The target is a 4Fe-4S Wbl-type domain-containing protein from Intrasporangiaceae, and the binder is a nanobody. Every structure and binding outcome here is a computed prediction from modelled complexes, not a measurement. Residues are numbered sequentially along each chain, not by an antibody scheme.

Target sequence: MGIGIDEFLEKRVRDDERLGREALAKMPTEDSRLLEASDGRVSATGWRILRDAALKREMIFSHDDYLELPADGRPPVVECVTCRELYPCQSLRIAVAVYADHPTYNPAWRPFEPDTRAD

Starting nanobody: QVQLQESGGGTVQPGGSLKLSCSAAPELTFSLKAMGWFRQAPGQEREFVAGIRRNGIITYYADSVKGRFTISRDNAMNAVYLQMNSVKAEDTAVYYCAASKDRYPLKSPEEVAYWGQGTQVTVSS

Here is the predicted structure of the unmutated complex.
Amino acid sequence: MGIGIDEFLEKRVRDDERLGREALAKMPTEDSRLLEASDGRVSATGWRILRDAALKREMIFSHDDYLELPADGRPPVVECVTCRELYPCQSLRIAVAVYADHPTYNPAWRPFEPDTRAD
Amino acid sequence: QVQLQESGGGTVQPGGSLKLSCSAAPELTFSLKAMGWFRQAPGQEREFVAGIRRNGIITYYADSVKGRFTISRDNAMNAVYLQMNSVKAEDTAVYYCAASKDRYPLKSPEEVAYWGQGTQVTVSS
Repeated sequence: MGIGIDEFLEKRVRDDERLGREALAKMPTEDSRLLEASDGRVSATGWRILRDAALKREMIFSHDDYLELPADGRPPVVECVTCRELYPCQSLRIAVAVYADHPTYNPAWRPFEPDTRAD
Repeated sequence: QVQLQESGGGTVQPGGSLKLSCSAAPELTFSLKAMGWFRQAPGQEREFVAGIRRNGIITYYADSVKGRFTISRDNAMNAVYLQMNSVKAEDTAVYYCAASKDRYPLKSPEEVAYWGQGTQVTVSS
């Protein structure tokens, strides 16, 4: 039984948040952003990881599912609350694709190809 | 183990205002797709009051409270709020925080995965 795209992304975000916090914990108590810029390894990486994770977490909620219940008795339709596309929308698919190498990634979540898109 | 915790209940005069709060356990922040409020007056069945989806955009209200009550959600604080304005004697009840893990509207007790313990609201002159 596979997990949903939102649960997958949230788990990957939690992993990244842990890595970002670990990277920051390795820096001195001085301004780690200045040291990271000069060294280019640990502190710059930690801040970037955490900010990227925050963006992805916001993508989960802003492109969340919405259940449309048609009045005429047709089957329910699950759409993105913002895009009004079938869930998962292209924006969420793109955000999740950064984790496409993860063993539990579902290939059905692959973003739509721009060159193969029908009108 | 406490999964939902209400606060803010009490006595209020007719026409007054009251704000109820409900906090979810931190580990439930992502998994709760909807949160909301039900109420139960003495001798009555538990009835839906208001609900809000995880996205913070989609809200639902019982007809009896529309225009008087406002539901809101703060995912950073892991909390949902019910602002009760222009309260009436008919609003006297135990108010229960409720939460759902699925995408269906949270409008009936059968859809509730977690209940709070309840907080009393009494409207009296």

The starting design sits with all three binding loops on an acidic surface with greasy patches. In CDR1, Phe30 packs against the target's Asp6, Glu7, Glu10 and Ile60, while Lys33 forms salt bridges with Asp6 and Asp65. In CDR2, Arg53 pairs with Asp65, Arg54 pairs with Asp6 and Asp64 and packs on Phe61, Asn55 rests on Val81, and Ile58 packs on Tyr66 and Val81. In CDR3, Arg103 reaches Asp65, Leu67 and Val78, Tyr104 covers Leu67, and Pro105 meets Leu69. This is the first baseline.

## Asparagine in place of Arg103

Arg103, in CDR3, forms a salt bridge with the target's Asp65 and packs on Asp65, Leu67 and Val78. In the presence of asparagine, binding to the target appears essentially unaffected in the prediction, and the baseline stays. Asn103 hydrogen-bonds to target Asp64 and Asp65, including the backbone of Asp65. These polar contacts plausibly make up for the lost charge pairing.

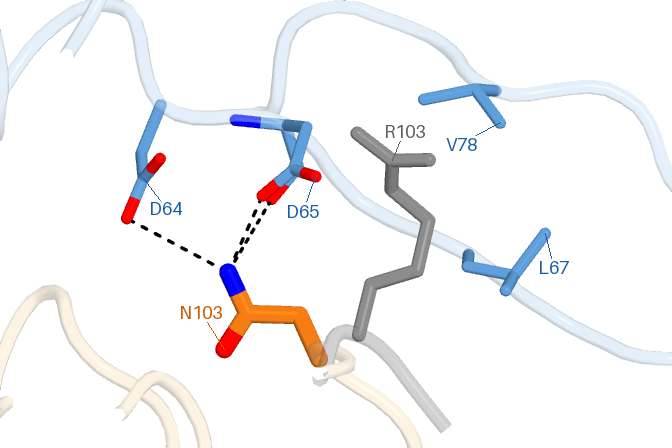
Asparagine (orange) in place of Arg103 (gray), with target residues Asp64, Asp65, Leu67 and Val78 in blue. In every panel, a dashed line is a polar contact in that particular model; the text counts only contacts that most of the models share.

## Proline in place of Arg54

Arg54, in CDR2, pairs with the target's Asp6 and Asp64 and packs on Phe61. Binding to the target after the proline edit is predicted to be greatly reduced, so the baseline stays. The model does not place this variant reliably, so no new contacts can be read. The likely reason is that proline has no charge with which to answer the two aspartates.

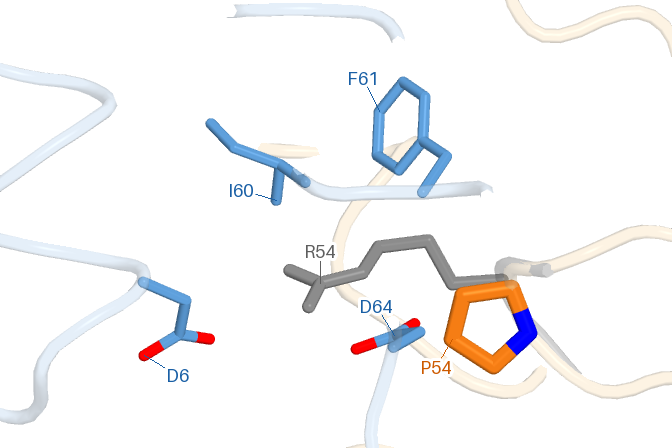
Proline in place of Arg54, laid onto the earlier design's pose, near target residues Asp6, Ile60, Phe61 and Asp64.

## Lysine in place of Asn55

Asn55, in CDR2, packs on the target's Val81. So, the lysine variant versus the baseline: the variant is predicted to bind more weakly, and it is not carried forward. Its pose is too uncertain to show what Lys55 touches. Lysine is longer and charged, which may suit a spot beside a nonpolar valine poorly.

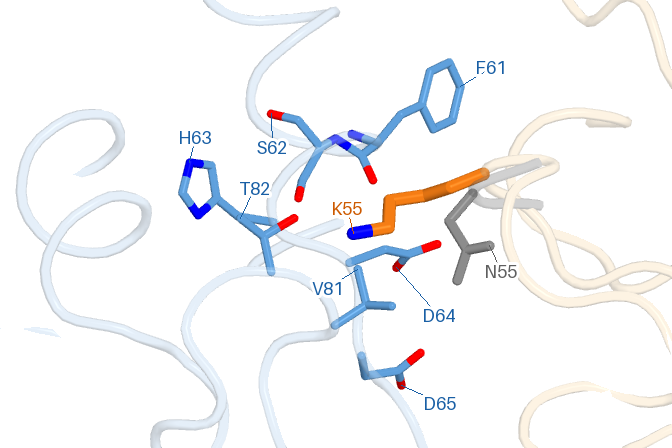
Lysine in place of Asn55, laid onto the earlier design's pose, near target residues including Asp64, Asp65 and Val81.

## Phenylalanine in place of Tyr104

Tyr104, in CDR3, packs on the target's Leu67. Once phenylalanine is in place, the predicted interaction with the target is preserved at about the baseline's level, and the baseline stays. Phe104 still packs on Leu67. The two side chains differ only by a hydroxyl, which therefore seems to matter little here.

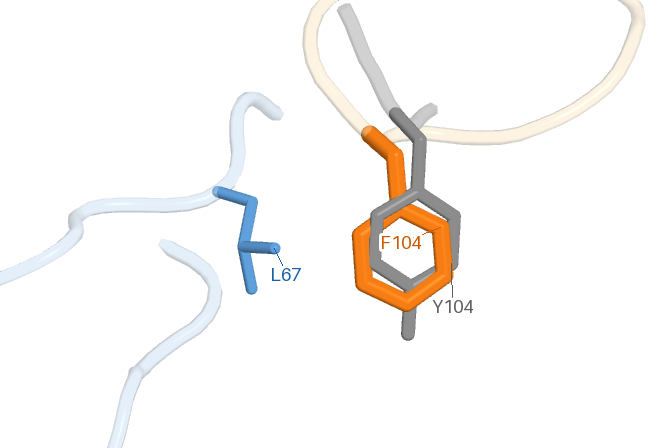
Phenylalanine in place of Tyr104, shown with target residue Leu67.

## Threonine in place of Phe30

Phe30, in CDR1, packs on the target's Asp6, Glu7, Glu10 and Ile60. For the threonine variant, predicted affinity for the target rises relative to the baseline, and this edit is carried forward. Thr30 hydrogen-bonds to Glu10 and packs on Glu10, Ile60 and Phe61. A small polar side chain probably suits this mixed acidic and greasy surface better than a bulky ring does. Nearby, Thr29 now packs on Phe61, and Arg53 gains a salt bridge with Asp64.

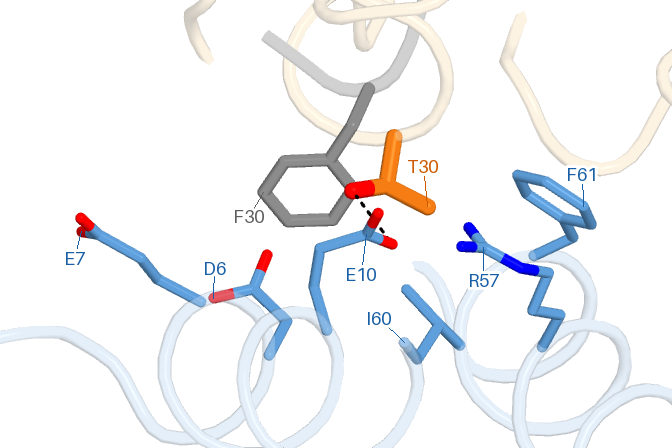
Threonine in place of Phe30, with target residues including Asp6, Glu7, Glu10, Ile60 and Phe61.

## Histidine, asparagine and asparagine in place of Arg53, Arg54 and Pro105

In the new baseline, Arg53 pairs with the target's Asp64 and Asp65 and packs on Tyr66. Arg54 pairs with Asp6, Asp64 and Asp65 and packs on Phe61, while Pro105, in CDR3, packs on Tyr66. The triple variant versus the baseline: much weaker, by prediction, and the baseline stays. No trustworthy pose comes out of the model. Removing two arginines from an acidic patch is the probable cause, though the edits cannot be separated.

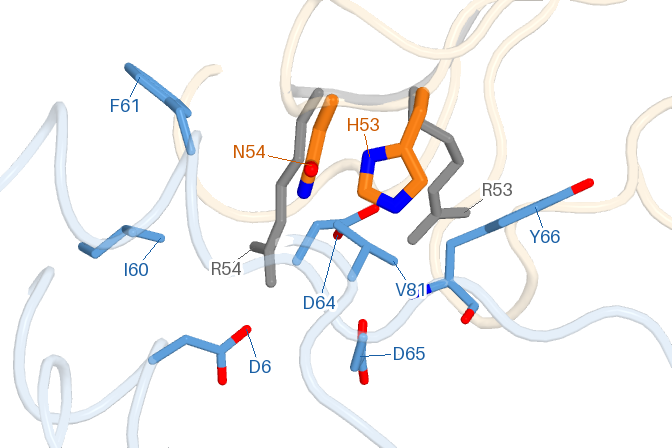
Histidine in place of Arg53 and asparagine in place of Arg54, laid onto the earlier design's pose, near target residues including Asp6, Phe61, Asp64 and Asp65.

## Asparagine in place of Tyr104

Tyr104 now packs on the target's Leu67 and Leu69. In the presence of asparagine, predicted binding appears severely diminished, and the baseline stays. The variant's position is unclear, so its contacts are unknown. Phenylalanine was tolerated here, so the likely trouble is swapping a largely nonpolar surface for a small polar one beside leucines.

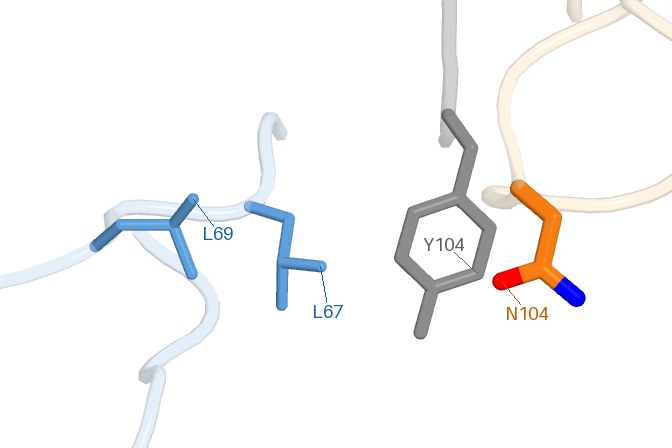
Asparagine in place of Tyr104, with target residues Leu67 and Leu69.

## Glutamine in place of Ile58

Ile58, at the end of CDR2, packs on the target's Tyr66 and Val81. Binding to the target after the glutamine edit is predicted to be improved, and the edit joins the baseline. Gln58 packs on Tyr66 and Leu67, and its side chain hydrogen-bonds to the backbone of Leu67. That bond, which isoleucine cannot make, is the likely gain. There are costs nearby, since Lys33 loses its salt bridge with Asp65 and Arg53 loses the one with Asp64.

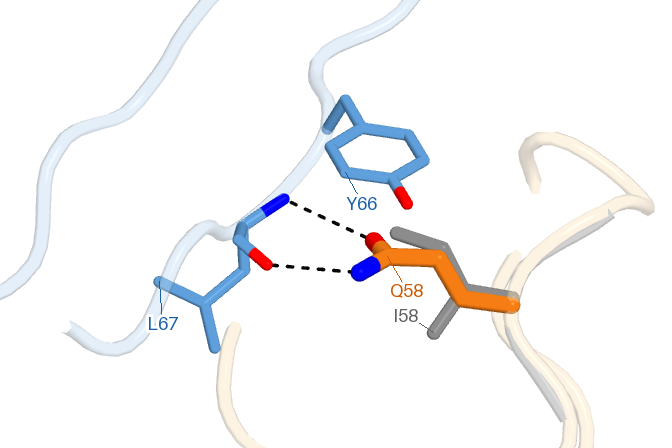
Glutamine in place of Ile58, the old binder laid onto the new pose, with target residues Tyr66 and Leu67.

## Leucine, histidine and valine in place of Glu27, Arg103 and Tyr104

Glu27, in CDR1, only grazes the target's Arg14. Arg103 pairs with Asp65 and packs on Asp65 and Val78, and Tyr104 packs on Leu67 and Pro76. So, this triple variant versus the baseline: they are predicted to bind about the same, and the baseline stays. Leu27 makes no lasting contact, His103 hydrogen-bonds to Asp65 and packs on Asp65, Val78 and Tyr87, and Val104 has only slight contact with Leu67. Histidine, like asparagine earlier, can keep a polar link to Asp65, which may help hold the level.

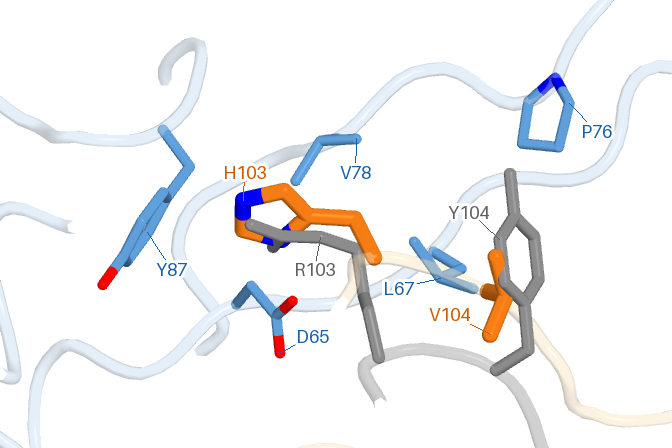
Histidine in place of Arg103 and valine in place of Tyr104, with target residues including Asp65, Leu67, Val78 and Tyr87.

## Tyrosine, valine and threonine in place of Leu28, Tyr104 and Pro105

Leu28, in CDR1, has no stable target contact. Tyr104 packs on the target's Leu67 and Pro76, and Pro105 makes only light contact with Leu67. Once all three edits are made, the interaction with the target is predicted to be strengthened, and they are carried forward together. Yet the direct contacts are thin: Tyr28 brushes Arg14, Val104 lightly meets Leu67, and Thr105 skims Leu67 and Leu69. Arg103 regains packing on Leu67. The contacts do not explain the gain well, and no single edit can be credited.

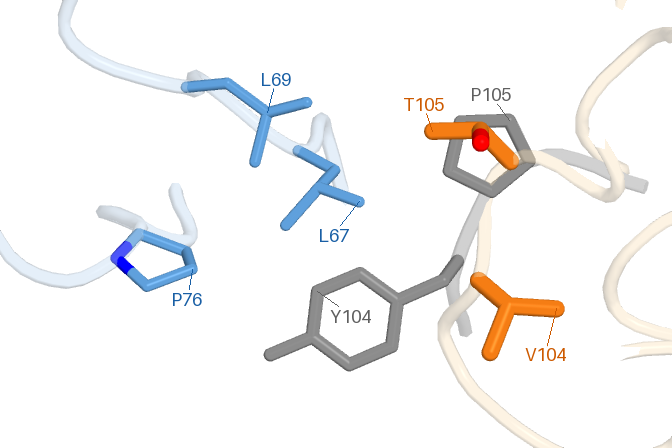
Valine in place of Tyr104 and threonine in place of Pro105, with target residues Leu67, Leu69 and Pro76.

## Alanine, isoleucine and arginine in place of Tyr28, Thr30 and Lys33

Tyr28 brushes the target's Arg14. Thr30 hydrogen-bonds to Glu10 and packs on Glu10, Ile60 and Phe61, and Lys33 pairs with Asp6. For this variant, predicted affinity for the target stays about level with the baseline, which is kept. Ala28 touches nothing steadily, Ile30 packs on Asp6, Glu7, Glu10, Ile60 and Phe61, and Arg33 pairs with Asp6 and Glu7. Arginine keeps the positive charge at 33, and the wider packing of Ile30 may offset its lost hydrogen bond.

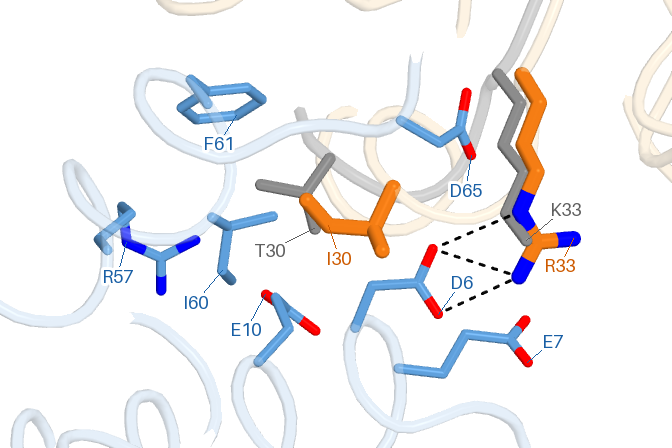
Isoleucine in place of Thr30 and arginine in place of Lys33, with target residues including Asp6, Glu7, Glu10, Ile60 and Phe61.

## Aspartate, tyrosine and asparagine in place of Pro26, Lys33 and Arg54

Pro26, in CDR1, lightly touches the target's Arg14. Lys33 pairs with Asp6, while Arg54 pairs with Asp6 and Asp64 and packs on Phe61 and Asp64. This triple variant versus the baseline: far weaker, as predicted, and the baseline stays. The modelled pose is not dependable. Two positive charges facing acidic residues are gone, which probably hurts, though the shares of the three edits are unknown.

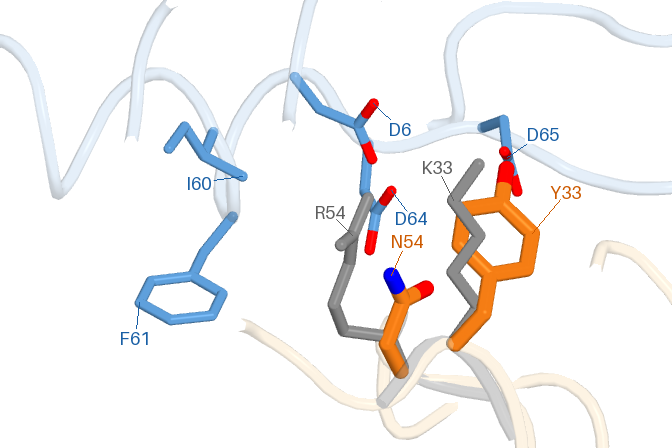
Tyrosine in place of Lys33 and asparagine in place of Arg54, laid onto the earlier design's pose, near target residues including Asp6, Phe61 and Asp64.

## Arginine, lysine and tyrosine in place of Thr29, Arg54 and Asn55

Thr29, in CDR1, packs on the target's Phe61, and Arg54 holds Asp6, Asp64 and Phe61. Asn55 packs on Asp64 and Val81; its backbone hydrogen-bonds to Asp64 and its side chain to the backbone of Asp65. In the presence of these edits, predicted binding appears drastically diminished, and the baseline stays. Again the pose cannot be trusted. Lysine preserves the charge at 54, so charge loss is not the explanation; the larger residues at 29 and 55 may fit poorly, but the edits are not isolated.

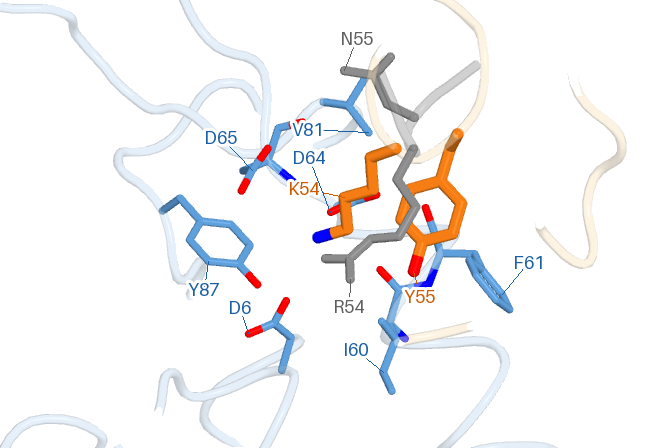
Lysine in place of Arg54 and tyrosine in place of Asn55, laid onto the earlier design's pose, near target residues including Asp6, Phe61, Asp64, Asp65 and Val81.

## Methionine in place of Thr29

Thr29 packs on the target's Phe61. Binding to the target after the methionine edit is predicted to be reduced, and the baseline stays. Met29 keeps only marginal contact with Phe61. The longer side chain seems to fit less well here than compact threonine.

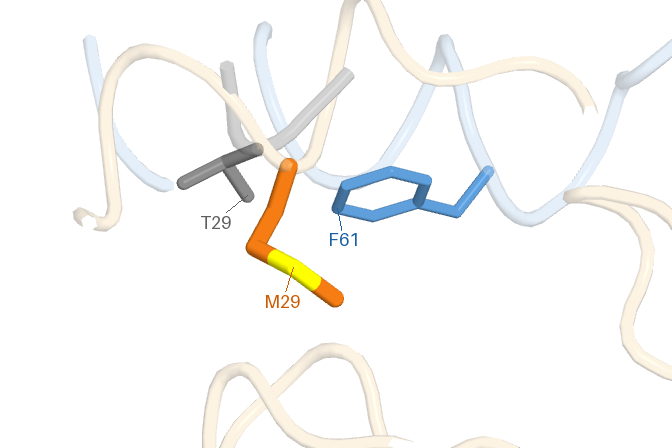
Methionine in place of Thr29, with target residue Phe61.

## Tyrosine in place of Gln58

Gln58 packs on the target's Tyr66 and Leu67, and its side chain hydrogen-bonds to the backbone of Leu67. So, the tyrosine variant versus the baseline: the variant is predicted to bind much more weakly, and the baseline stays. The model gives no reliable placement for Tyr58. A bulky ring may simply be too large for the space glutamine fills.

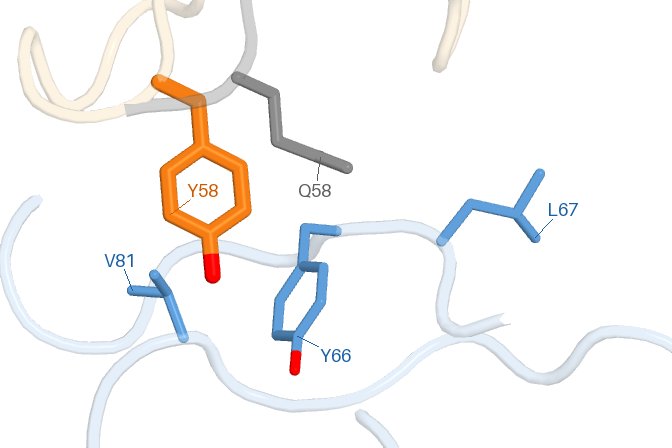
Tyrosine in place of Gln58, with target residues Tyr66, Leu67 and Val81.

## Serine, glycine and lysine in place of Arg53, Arg54 and Val104

Arg53 pairs with the target's Asp65 and packs on Leu67. Arg54 pairs with Asp6 and Asp64 and packs on Phe61 and Asp64, and Val104 lightly meets Leu67. Once these edits are made, the predicted interaction with the target is badly undermined, and the baseline stays. The new contacts cannot be read with confidence. Lost arginine charge in CDR2 and a charged lysine beside Leu67 could both contribute.

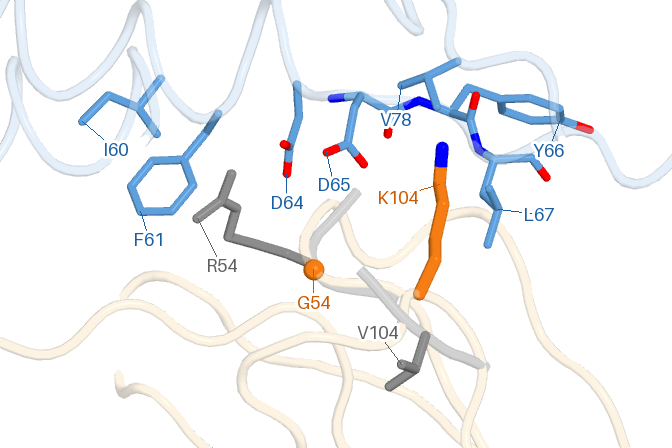
Glycine in place of Arg54 and lysine in place of Val104, laid onto the earlier design's pose, near target residues including Phe61, Asp64, Asp65 and Leu67.

## Phenylalanine, isoleucine and arginine in place of Thr30, Gln58 and Lys107

Thr30 hydrogen-bonds to the target's Glu10 and packs on Glu10, Ile60 and Phe61. Gln58 packs on Tyr66 and Leu67 and bonds to the backbone of Leu67, while Lys107, in CDR3, has no steady contact. For this variant, predicted affinity for the target falls far below the baseline, which stays. Phe30 packs on Glu10 and Ile60, Ile58 packs on Tyr66 and Val81, and Arg107 touches nothing steadily. The hydrogen bonds from 30 and 58 are gone, a likely part of the loss.

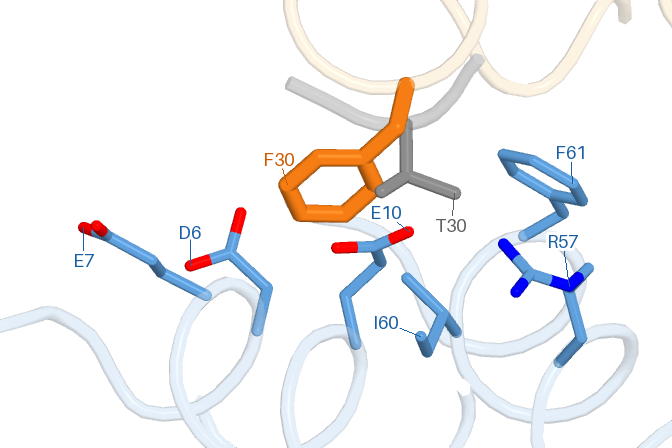
Phenylalanine in place of Thr30, with target residues including Asp6, Glu7, Glu10, Ile60 and Phe61.

## The design that stands

The best design is the baseline that carries threonine at 30, glutamine at 58, tyrosine at 28, valine at 104 and threonine at 105. It is predicted to bind far better than the starting nanobody, with a confidently modelled interface.

Final nanobody: QVQLQESGGGTVQPGGSLKLSCSAAPEYTTSLKAMGWFRQAPGQEREFVAGIRRNGIQTYYADSVKGRFTISRDNAMNAVYLQMNSVKAEDTAVYYCAASKDRVTLKSPEEVAYWGQGTQVTVSS

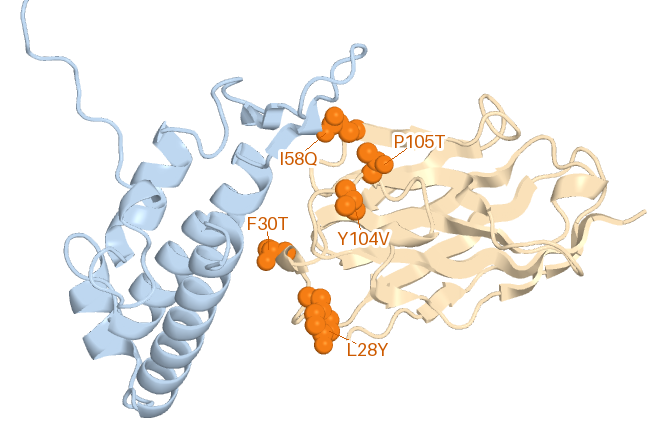
The whole final complex, with the target in pale blue, the binder in pale orange and the side chains that differ from the start as orange spheres.

## What this target wants from a binder

The predictions favor positive charge against the target's Asp6, Asp64 and Asp65. Arg54 is the clearest anchor: proline alone is very costly there, and every combination that replaces it, even with lysine, does badly. Arg53 is probably worth keeping too, though it was only changed alongside Arg54. Position 33 appears to accept lysine or arginine; tyrosine appeared only in a failing combination.

Position 30 favors a side chain smaller than phenylalanine. Threonine is the proven improvement within these predictions, and isoleucine looks tolerable in combination. Position 29 favors compact threonine against Phe61 over methionine. Position 55 favors asparagine over lysine, and tyrosine there is doubtful.

Position 58 wants glutamine, which can pack on Tyr66 and bond to the backbone of Leu67. Tyrosine is best avoided, and isoleucine is the weaker choice. Position 103 is more forgiving, since arginine, asparagine and, in combination, histidine all keep a polar link to Asp65.

Position 104 wants a nonpolar or largely nonpolar side chain near Leu67: tyrosine, phenylalanine and valine all serve, whereas asparagine is very costly and lysine is suspect. The gain that came with Tyr28, Val104 and Thr105 belongs to the set, so those edits are best kept together until each is tested alone.